# Designing an antibody Fv against a Runella nucleotidyltransferase domain

A phenylalanine on a short helical stretch is the landmark of this site, with a strand edge, acidic side chains and a loop tyrosine nearby. It belongs to a polymerase beta nucleotidyltransferase domain-containing protein from Runella, of which the sequence below may be one domain. No affinity has been measured here, and every structure and outcome is a prediction.

Target: MQSLTTIIQYLENSLFFQTYNLEKIGIFGSVAREEDANDLDLLIDGDPSDFKKWIQFKEKIEADLAIKVDIMFEKYADPIILYRAKKDLIYATRH

Starting Fv: VH: QVQLQESGPGLVKPSETLSLTCTVSGYSISGSDYWGWIRQPPGKGLEWIGSIIATRIYFYNPSLKTRVTISVDTSKNQFSLKLSSVTAADTAVYYCARGLIYDSESDGESRVALDIWGQGTMVTVSS VL: QSALTQPPSASGSPGQSVTISCTGTSSDVKNFDDVSWYQQHPGKAPKLMIYEVSKRPSGVPDRFSGSKSGNTASLTVSGLQAEDEADYYCSSLLGGALRVFGGGTKLTVL

The predicted pose of the binder on its target:
Amino acid sequence: MQSLTTIIQYLENSLFFQTYNLEKIGIFGSVAREEDANDLDLLIDGDPSDFKKWIQFKEKIEADLAIKVDIMFEKYADPIILYRAKKDLIYATRH
Amino acid sequence: QVQLQESGPGLVKPSETLSLTCTVSGYSISGSDYWGWIRQPPGKGLEWIGSIIATRIYFYNPSLKTRVTISVDTSKNQFSLKLSSVTAADTAVYYCARGLIYDSESDGESRVALDIWGQGTMVTVSS
Amino acid sequence: QSALTQPPSASGSPGQSVTISCTGTSSDVKNFDDVSWYQQHPGKAPKLMIYEVSKRPSGVPDRFSGSKSGNTASLTVSGLQAEDEADYYCSSLLGGALRVFGGGTKLTVL
Repeated sequence: MQSLTTIIQYLENSLFFQTYNLEKIGIFGSVAREEDANDLDLLIDGDPSDFKKWIQFKEKIEADLAIKVDIMFEKYADPIILYRAKKDLIYATRH
Repeated sequence: QVQLQESGPGLVKPSETLSLTCTVSGYSISGSDYWGWIRQPPGKGLEWIGSIIATRIYFYNPSLKTRVTISVDTSKNQFSLKLSSVTAADTAVYYCARGLIYDSESDGESRVALDIWGQGTMVTVSS
Repeated sequence: QSALTQPPSASGSPGQSVTISCTGTSSDVKNFDDVSWYQQHPGKAPKLMIYEVSKRPSGVPDRFSGSKSGNTASLTVSGLQAEDEADYYCSSLLGGALRVFGGGTKLTVL
């Protein structure tokens, strides 16, 4: 199980921000609460166009961290789920 | 031969949750495919509800606000729709569909078209 | 009010050609290069007839063809047959991932 700190470091040391034109990647759910987690929940504030690139994004993280990844886009997320996510939300940021 | 079949209650009371399941046969849903829910009120047009891609990337129609959840059970080869707080306006035929993901010739970005549809199931919201 | 506008009806006699238009009225349409067309007989599910403006899936007769000019896509049905009587819907993505459908066109074969 990867820790929240390890996951943030992984994302912040990655090329994802440049490659996917992101300023930040939101982490929420059990990982963000530092609980035992089956999944890594990510919130993306970005353009969801080009579905294949987001599949590749998900698969790369899953392979590198050995955890299943759920992705939501802020514009197309369920607002109740988004409201609950924002209570826990921790960002990895582009530097 | 790939087939999709919707199932669930045909009658739902106002303010309750509409819950539907799409069973996929002849094809595994655990790949990198696009799966969607679409509805059609009687005598009206088609409305996209939401989609799930690669079982874990979720998109919902913003006009349905807080009411939609789509989930996947890969062990049963099924995906599901929940629509909460229903009203008479949610009376419709509900379809599940598979999306063909293709690369656009114009810019190389991926697109989708809904190439396989379920038969549809009528859901009536009434007291 | 849909972001894709279709005429509510169209008609033709057997053997003729009929064209159904679909116009993107939102500034969010992207090149309008992803248009798909769906045929729906009464009481049946929609069937994909055309994708990516002009491509036919396997099993769709070549008398169904698609094209576009600017933000207007067209479905042409040539050699009109009785079984072509159905509702036809266009569809496109807006603003990244919002799938929209036109209001539909009822095609009548006279």

Numbering is sequential along each chain. Binder residues are marked HC (heavy chain) or LC (light chain), and unmarked residues are the target's. Each variant is built on and compared with the template, the best design so far.

## What follows from HC Y to I at position 58, HC I to F at 101 and LC G to H at 96?

HC Y58, in CDR-H2, rests on D70 and pairs its backbone with I71. HC I101, in CDR-H3, lies against K52, and LC G96, in CDR-L3, grazes P48, S49, F51 and Y76.

Predicted affinity is much lower, and no reliable pose emerges. Added bulk may crowd the interface, but the three effects cannot be separated.

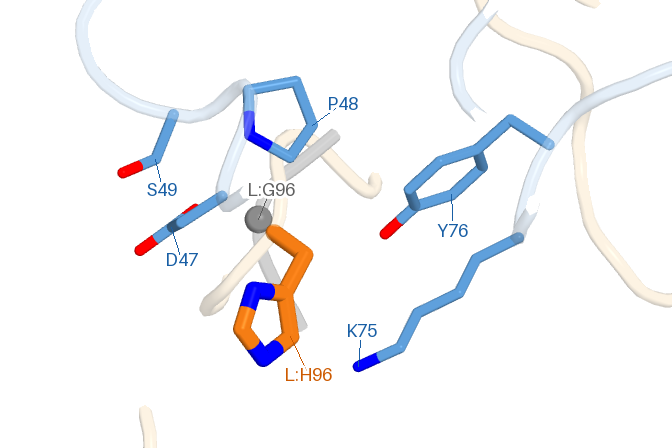
LC G to H at position 96, with the old residue gray, the new one orange and target D47, P48, S49, K75 and Y76 blue. Each close-up shows one of several predicted models, with close polar atoms joined by dashes; the discussion ignores those that don't recur across predictions.

## What about HC Y to P at position 34 and LC L to A at 93?

HC Y34, in CDR-H1, and LC L93, in CDR-L3, both press on F51.

The calculation strongly disfavors the pair and cannot place it with confidence. Both replacements are smaller, so they probably leave the F51 ring less well covered.

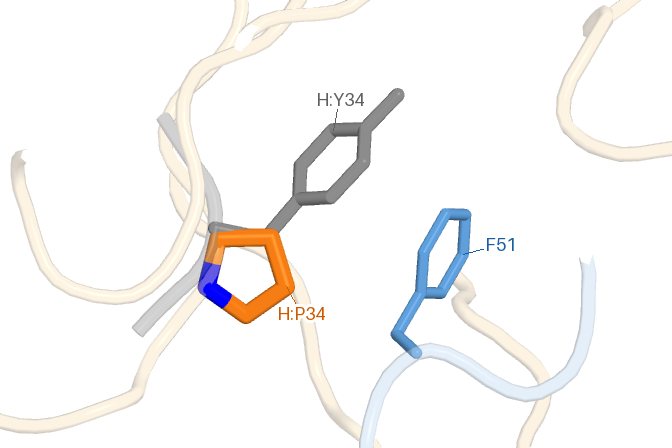
HC Y to P at position 34, beside target F51.

## How do HC R to Y at position 56, HC I to F at 57 and LC G to D at 96 fare?

In CDR-H2, HC R56 forms salt bridges with D39 and D70, touches K68 and V69, and bonds to the I71 backbone. HC I57 nestles among W54, I55, K58 and I71, while LC G96 only skims the target.

Predicted binding is greatly reduced, with no dependable pose. Tyrosine cannot replace arginine's charge pairing, although the other mutations may also contribute.

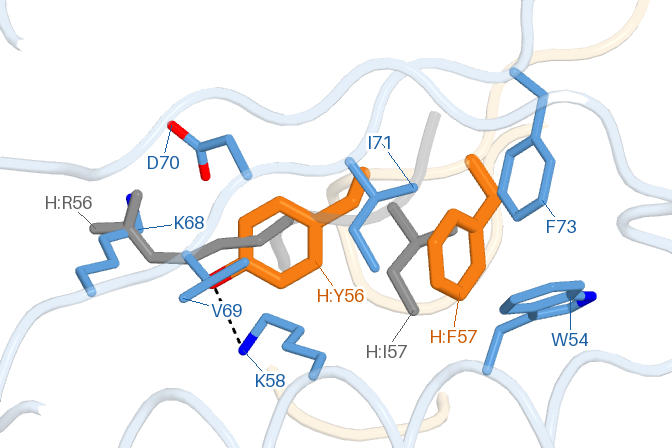
HC R to Y at position 56 and I to F at 57, with target W54, K58, K68, V69, D70, I71 and F73.

## What does LC G to S at position 96 do alone?

LC G96 makes only glancing contact with P48, S49, F51 and Y76.

Serine is predicted to destabilize the complex, and the pose becomes uncertain. Glycine may be needed for its tiny size or the backbone angles it allows, which also fits the histidine and aspartate variants.

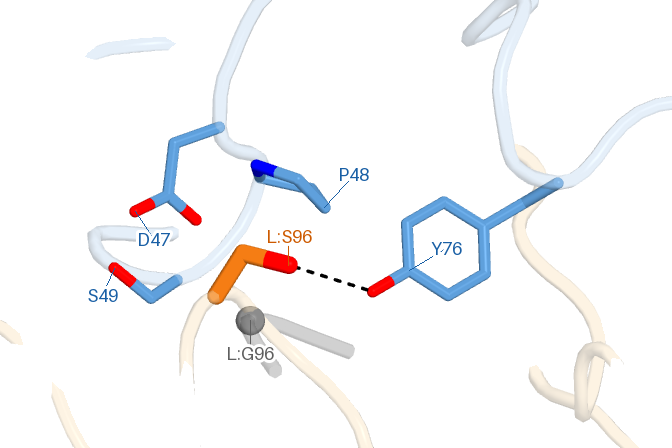
LC G to S at position 96, near target D47, P48, S49 and Y76.

## What comes of HC R to V at position 56 and HC I to E at 101?

HC R56 pairs with D39 and D70, and HC I101 leans on K52.

Predicted affinity is far lower, without a trustworthy pose. Glutamate could in principle pair with K52, but any such gain does not rescue a variant lacking the arginine salt bridges.

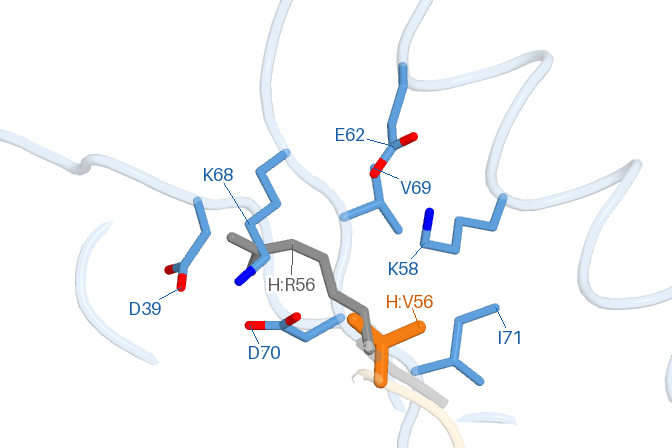
HC R to V at position 56, with target D39, K58, E62, K68, V69, D70 and I71.

## And HC Y to L at position 34 with HC I to P at 57?

HC Y34 contacts F51, and HC I57 sits against W54, I55, K58 and I71.

This variant is heavily disfavored by the calculation, and its placement is unresolved. Proline lacks a backbone NH and may distort the segment that pairs with I71. The leucine's share is unknown.

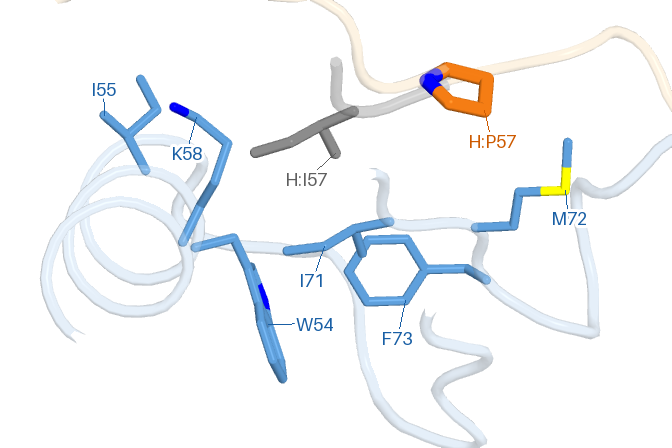
HC I to P at position 57, laid onto the template's pose, with target W54, I55, K58, I71, M72 and F73.

## What is the effect of HC A to L at position 54 and HC S to Y at 110?

HC A54, in CDR-H2, touches I55. HC S110, in CDR-H3, hydrogen-bonds to D50 and to the backbone of F51 and K52.

Predicted binding is reduced, and no pose is convincing. Serine can cap the free NH groups at the start of a helix, a job for which tyrosine is probably too long. The leucine may add crowding.

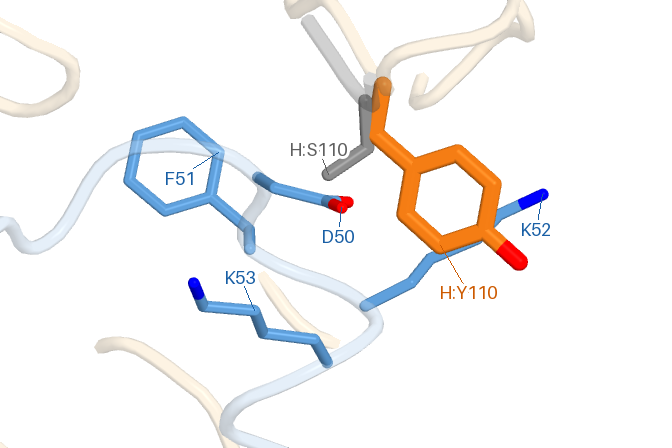
HC S to Y at position 110, laid onto the template's pose, with target D50, F51, K52 and K53.

## What happens with HC E to M at position 109 and LC L to D at 98?

HC E109, in CDR-H3, lies against D50, and LC L98, in CDR-L3, against Y76.

Predicted affinity is higher, and this variant becomes the template. HC M109 reaches S49 as well as D50, while LC D98 stays on Y76 and adds a hydrogen bond from its own backbone. Framework HC K65 now touches Y76 and bonds to the K75 and A77 backbone. HC Y58 loses its hold on D70 and I71, and HC Y60 leaves D78. The firmer grip around Y76 may outweigh these losses, but neither mutation can be credited alone.

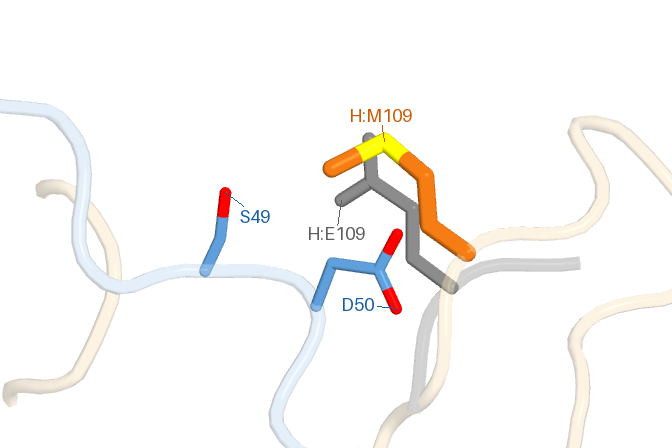
HC E to M at position 109, beside target S49 and D50.

## What changes with HC M to D at position 109 and LC L to I at 94?

HC M109 covers S49 and D50. LC L94, in CDR-L3, has no steady target contact.

Predicted binding is essentially unchanged, so the template stays. HC D109 touches D50 despite their like charges, LC I94 brushes Y76, and LC G95 gains a backbone hydrogen bond to K75. Either the effects offset each other or charge matters little at HC 109.

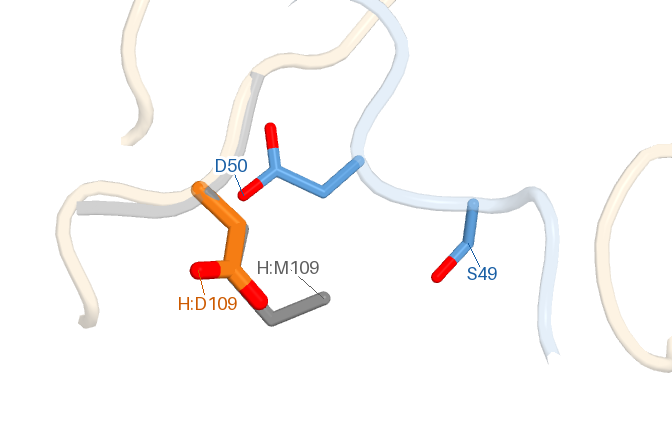
HC M to D at position 109, beside target S49 and D50.

## How does HC V to P at position 112 fare?

HC V112, in CDR-H3, is one of the residues surrounding F51.

Proline is predicted to stabilize the complex and is carried forward. It still touches F51, and HC S110 gains a backbone-to-backbone hydrogen bond with that residue, although HC K65 loses its bond to A77. Proline plausibly stiffens the loop in a shape that suits the start of the helix.

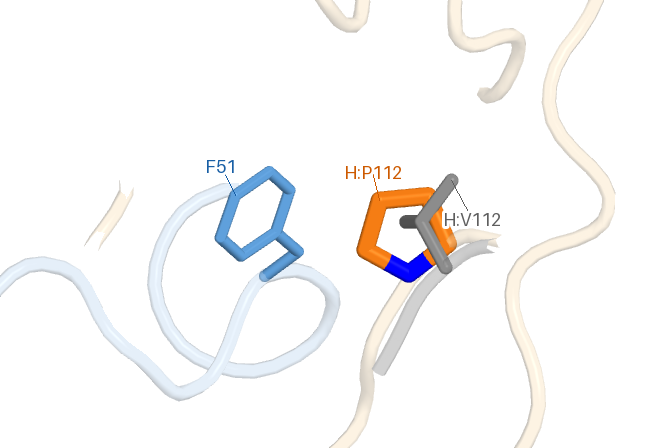
HC V to P at position 112, against target F51.

## What about HC A to T at position 54, F to M at 59 and Y to A at 60?

All three lie in CDR-H2. HC A54 touches I55 and K58, HC F59 sits among P48, F51, F73 and Y76, and HC Y60 pairs its backbone with Y76.

Predicted affinity is much lower, and the pose is unreliable. Flexible methionine may fill this aromatic hollow less well than a flat ring does, though the other mutations could matter too.

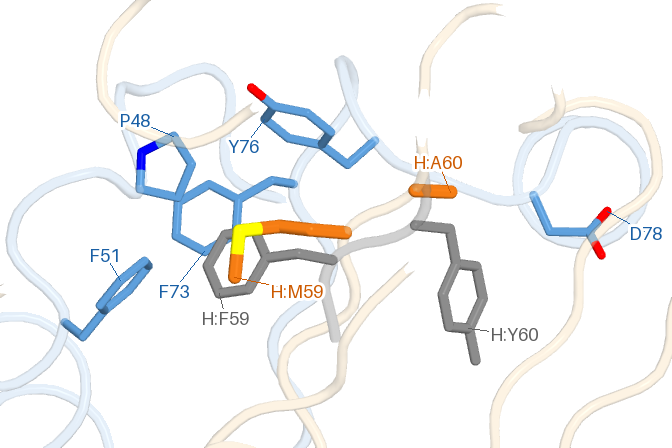
HC F to M at position 59 and Y to A at 60, with target P48, F51, F73, Y76 and D78.

## What does HC S to D at position 32 do?

HC S32, in CDR-H1, hydrogen-bonds to E59 in the starting design but only grazes I55 and E59 in this template.

The calculation rates the two about equally, and serine stays. HC D32 rests on I55, and HC Y58 regains contact with D70. Repulsion between the new carboxylate and E59 may cancel those gains.

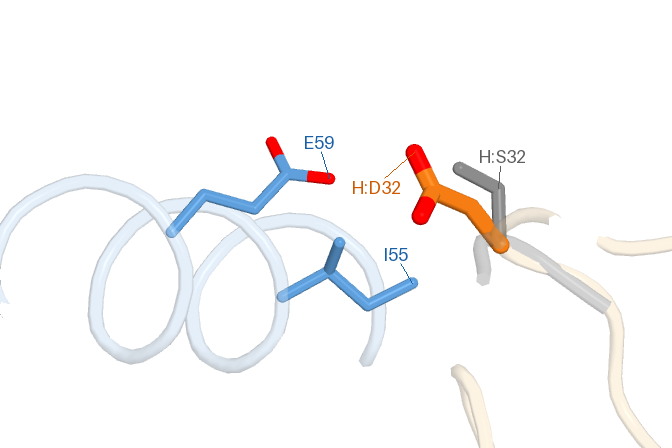
HC S to D at position 32, near target I55 and E59.

## What follows from HC Y to H at position 34, I to L at 53 and T to E at 55?

HC Y34 touches F51. In CDR-H2, HC I53 spans F51 and I55, while HC T55 has no steady partner.

Predicted binding is improved, and all three mutations enter the template. HC H34 and HC L53 keep the same partners, and HC E55 still has none. HC Y58 now hydrogen-bonds to D70, while HC I57 leaves I55 and HC Y60 loses its bond to Y76. CDR-H2 may settle differently, but the contacts do not single out a cause.

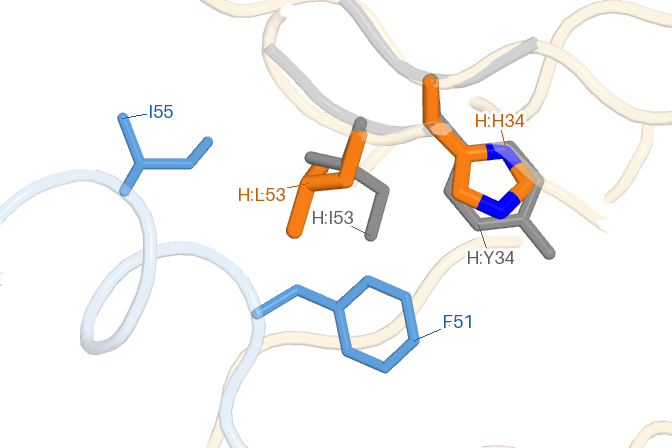
HC I to L at position 53 and Y to H at 34, with target F51 and I55.

## What does HC R to Y at position 56 do alone?

HC R56 still bridges to D39 and D70, touches K68 and V69, and pairs its backbone with I71.

The mutation is predicted to destabilize the complex severely. HC Y56 keeps the backbone bond and lies on K58, K68 and D70, but the salt bridges vanish. HC Y58 also loses D70 and its I71 backbone bond, which had returned in the template. New contacts from HC I57 to F73 and HC I101 to F51 do not compensate, suggesting that arginine anchors this edge.

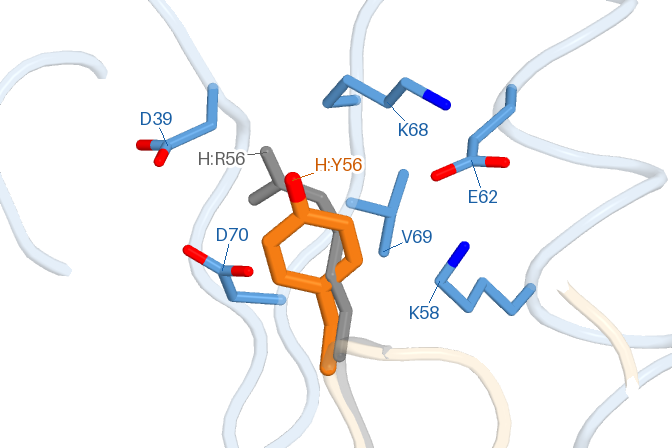
HC R to Y at position 56, with target D39, K58, E62, K68, V69 and D70.

## What comes of HC Y to V at position 58 and HC I to H at 101?

HC Y58 hydrogen-bonds to D70, lies over D70 and M72, and pairs with the I71 backbone. HC I101 rests on K52.

Predicted affinity is sharply lower, with no secure pose. Valine, like isoleucine earlier, lacks tyrosine's ring and hydroxyl. Both variants also change HC I101, however, so the cause remains open.

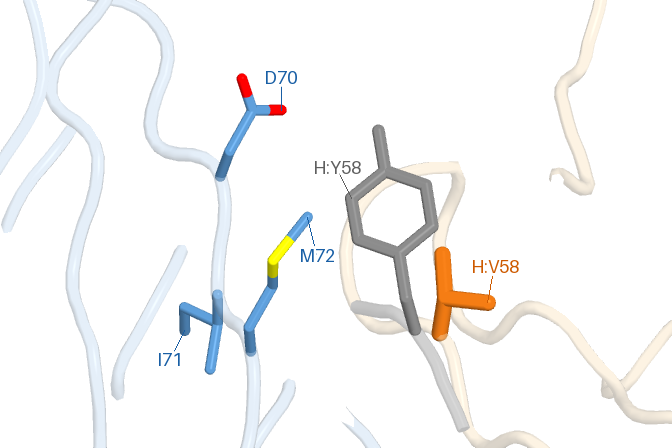
HC Y to V at position 58, laid onto the template's pose, with target D70, I71 and M72.

## How do HC S to Q at position 32 and LC D to Y at 98 fare?

HC S32 is just within reach of I55 and E59. LC D98 touches Y76 and bonds to it through its own backbone.

The calculation favors this pair, which becomes the template. HC Q32 hydrogen-bonds to E59, probably because it is longer than serine and, unlike aspartate, uncharged. LC Y98 lies against Y76 and bonds to the K75 backbone, contacts that HC K65 gives up. HC F59 leaves Y76, and framework HC T66 meets I80 and I81. Either mutation could account for the gain.

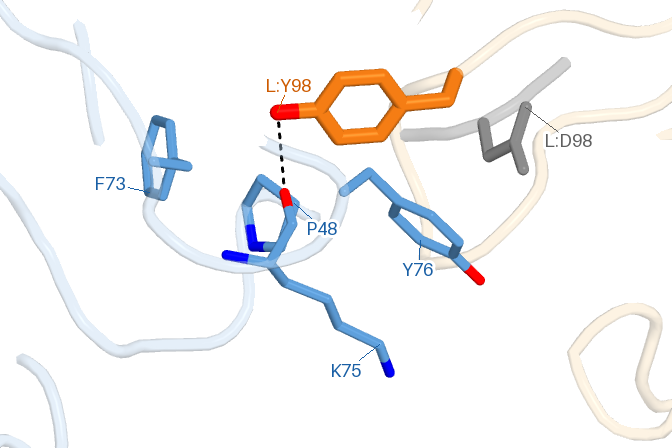
LC D to Y at position 98, with target P48, F73, K75 and Y76.

## What happens with HC L to P at position 53, R to K at 56 and F to V at 59?

HC L53 covers F51 and I55, HC R56 pairs with D39 and D70, and HC F59 contacts P48, F51 and F73.

Predicted binding is greatly reduced, and no pose is dependable. Lysine keeps the charge but lacks arginine's broad hydrogen-bonding head, proline may bend the loop, and valine may leave a gap. Any of these could be responsible.

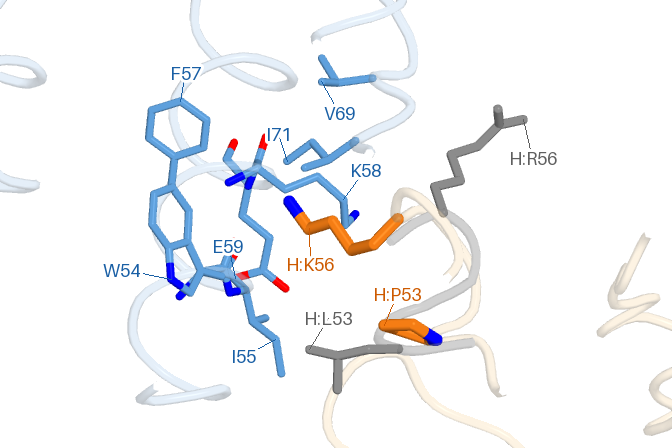
HC R to K at position 56 and L to P at 53, laid onto the template's pose, with target W54, I55, F57, K58, E59, V69 and I71.

## And HC L to E at position 53 with HC I to Y at 101?

HC L53 sits on F51 and I55, and HC I101 on K52.

The pair is strongly disfavored by the calculation, with an uncertain pose. Burying a carboxylate on this hydrophobic patch is probably costly, and the bulkier tyrosine may add to the penalty.

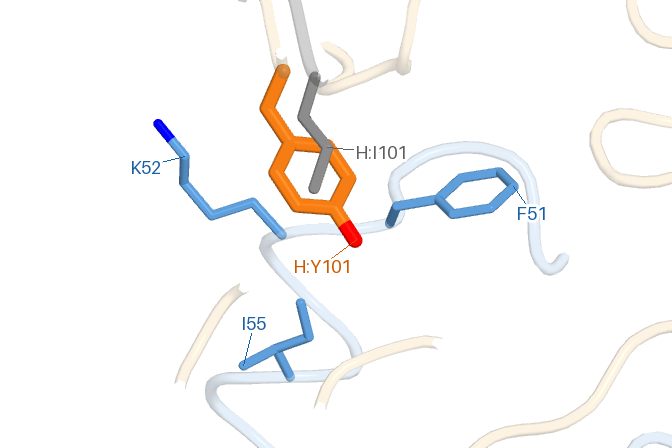
HC I to Y at position 101, with target F51, K52 and I55.

## Which design comes out best?

The best design carries HC Q32, H34, L53, E55, M109 and P112, together with LC Y98. Its predicted affinity is far higher than that of the starting Fv, and its interface is modelled with confidence.

Final Fv: VH: QVQLQESGPGLVKPSETLSLTCTVSGYSISGQDHWGWIRQPPGKGLEWIGSILAERIYFYNPSLKTRVTISVDTSKNQFSLKLSSVTAADTAVYYCARGLIYDSESDGMSRPALDIWGQGTMVTVSS VL: QSALTQPPSASGSPGQSVTISCTGTSSDVKNFDDVSWYQQHPGKAPKLMIYEVSKRPSGVPDRFSGSKSGNTASLTVSGLQAEDEADYYCSSLLGGAYRVFGGGTKLTVL

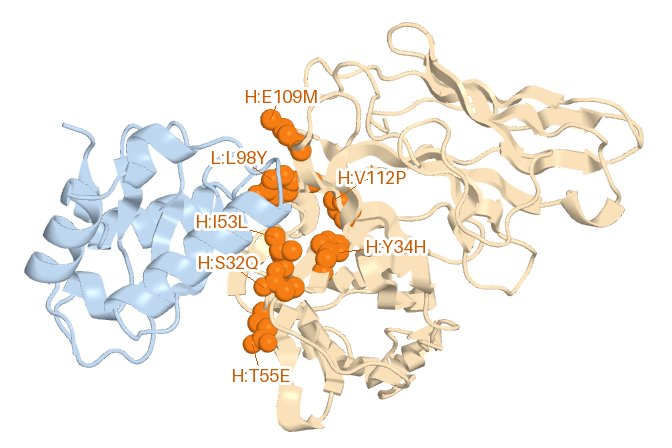
The final complex, with the target pale blue, the binder pale orange and side chains that differ from the start as orange spheres.

## What does this target want from a binder?

The predictions favor enclosing F51 with rings and nonpolar side chains: histidine or tyrosine at HC 34, leucine or isoleucine at HC 53, phenylalanine at HC 59 and proline at HC 112. Along the strand edge, they favor arginine at HC 56 for D39 and D70, with HC I57 and HC Y58 beside it and backbone pairing to I71.

At the start of the helix, the favored design keeps a small hydrogen-bonding serine at HC 110, with HC I101 and HC D103 against K52. Glutamine at HC 32 for E59 and tyrosine at LC 98 for K75 and Y76 are favored as a pair, while HC 109 appears tolerant.

The clearest changes to avoid, each predicted to weaken binding by itself, are trading HC R56 for tyrosine and giving LC G96 even a small side chain. The predictions also caution against proline at HC 34, 53 or 57, charge at HC 53, bulk at HC 54 or 110, and replacing HC Y58, F59 or I101, although that evidence comes only from combined mutations.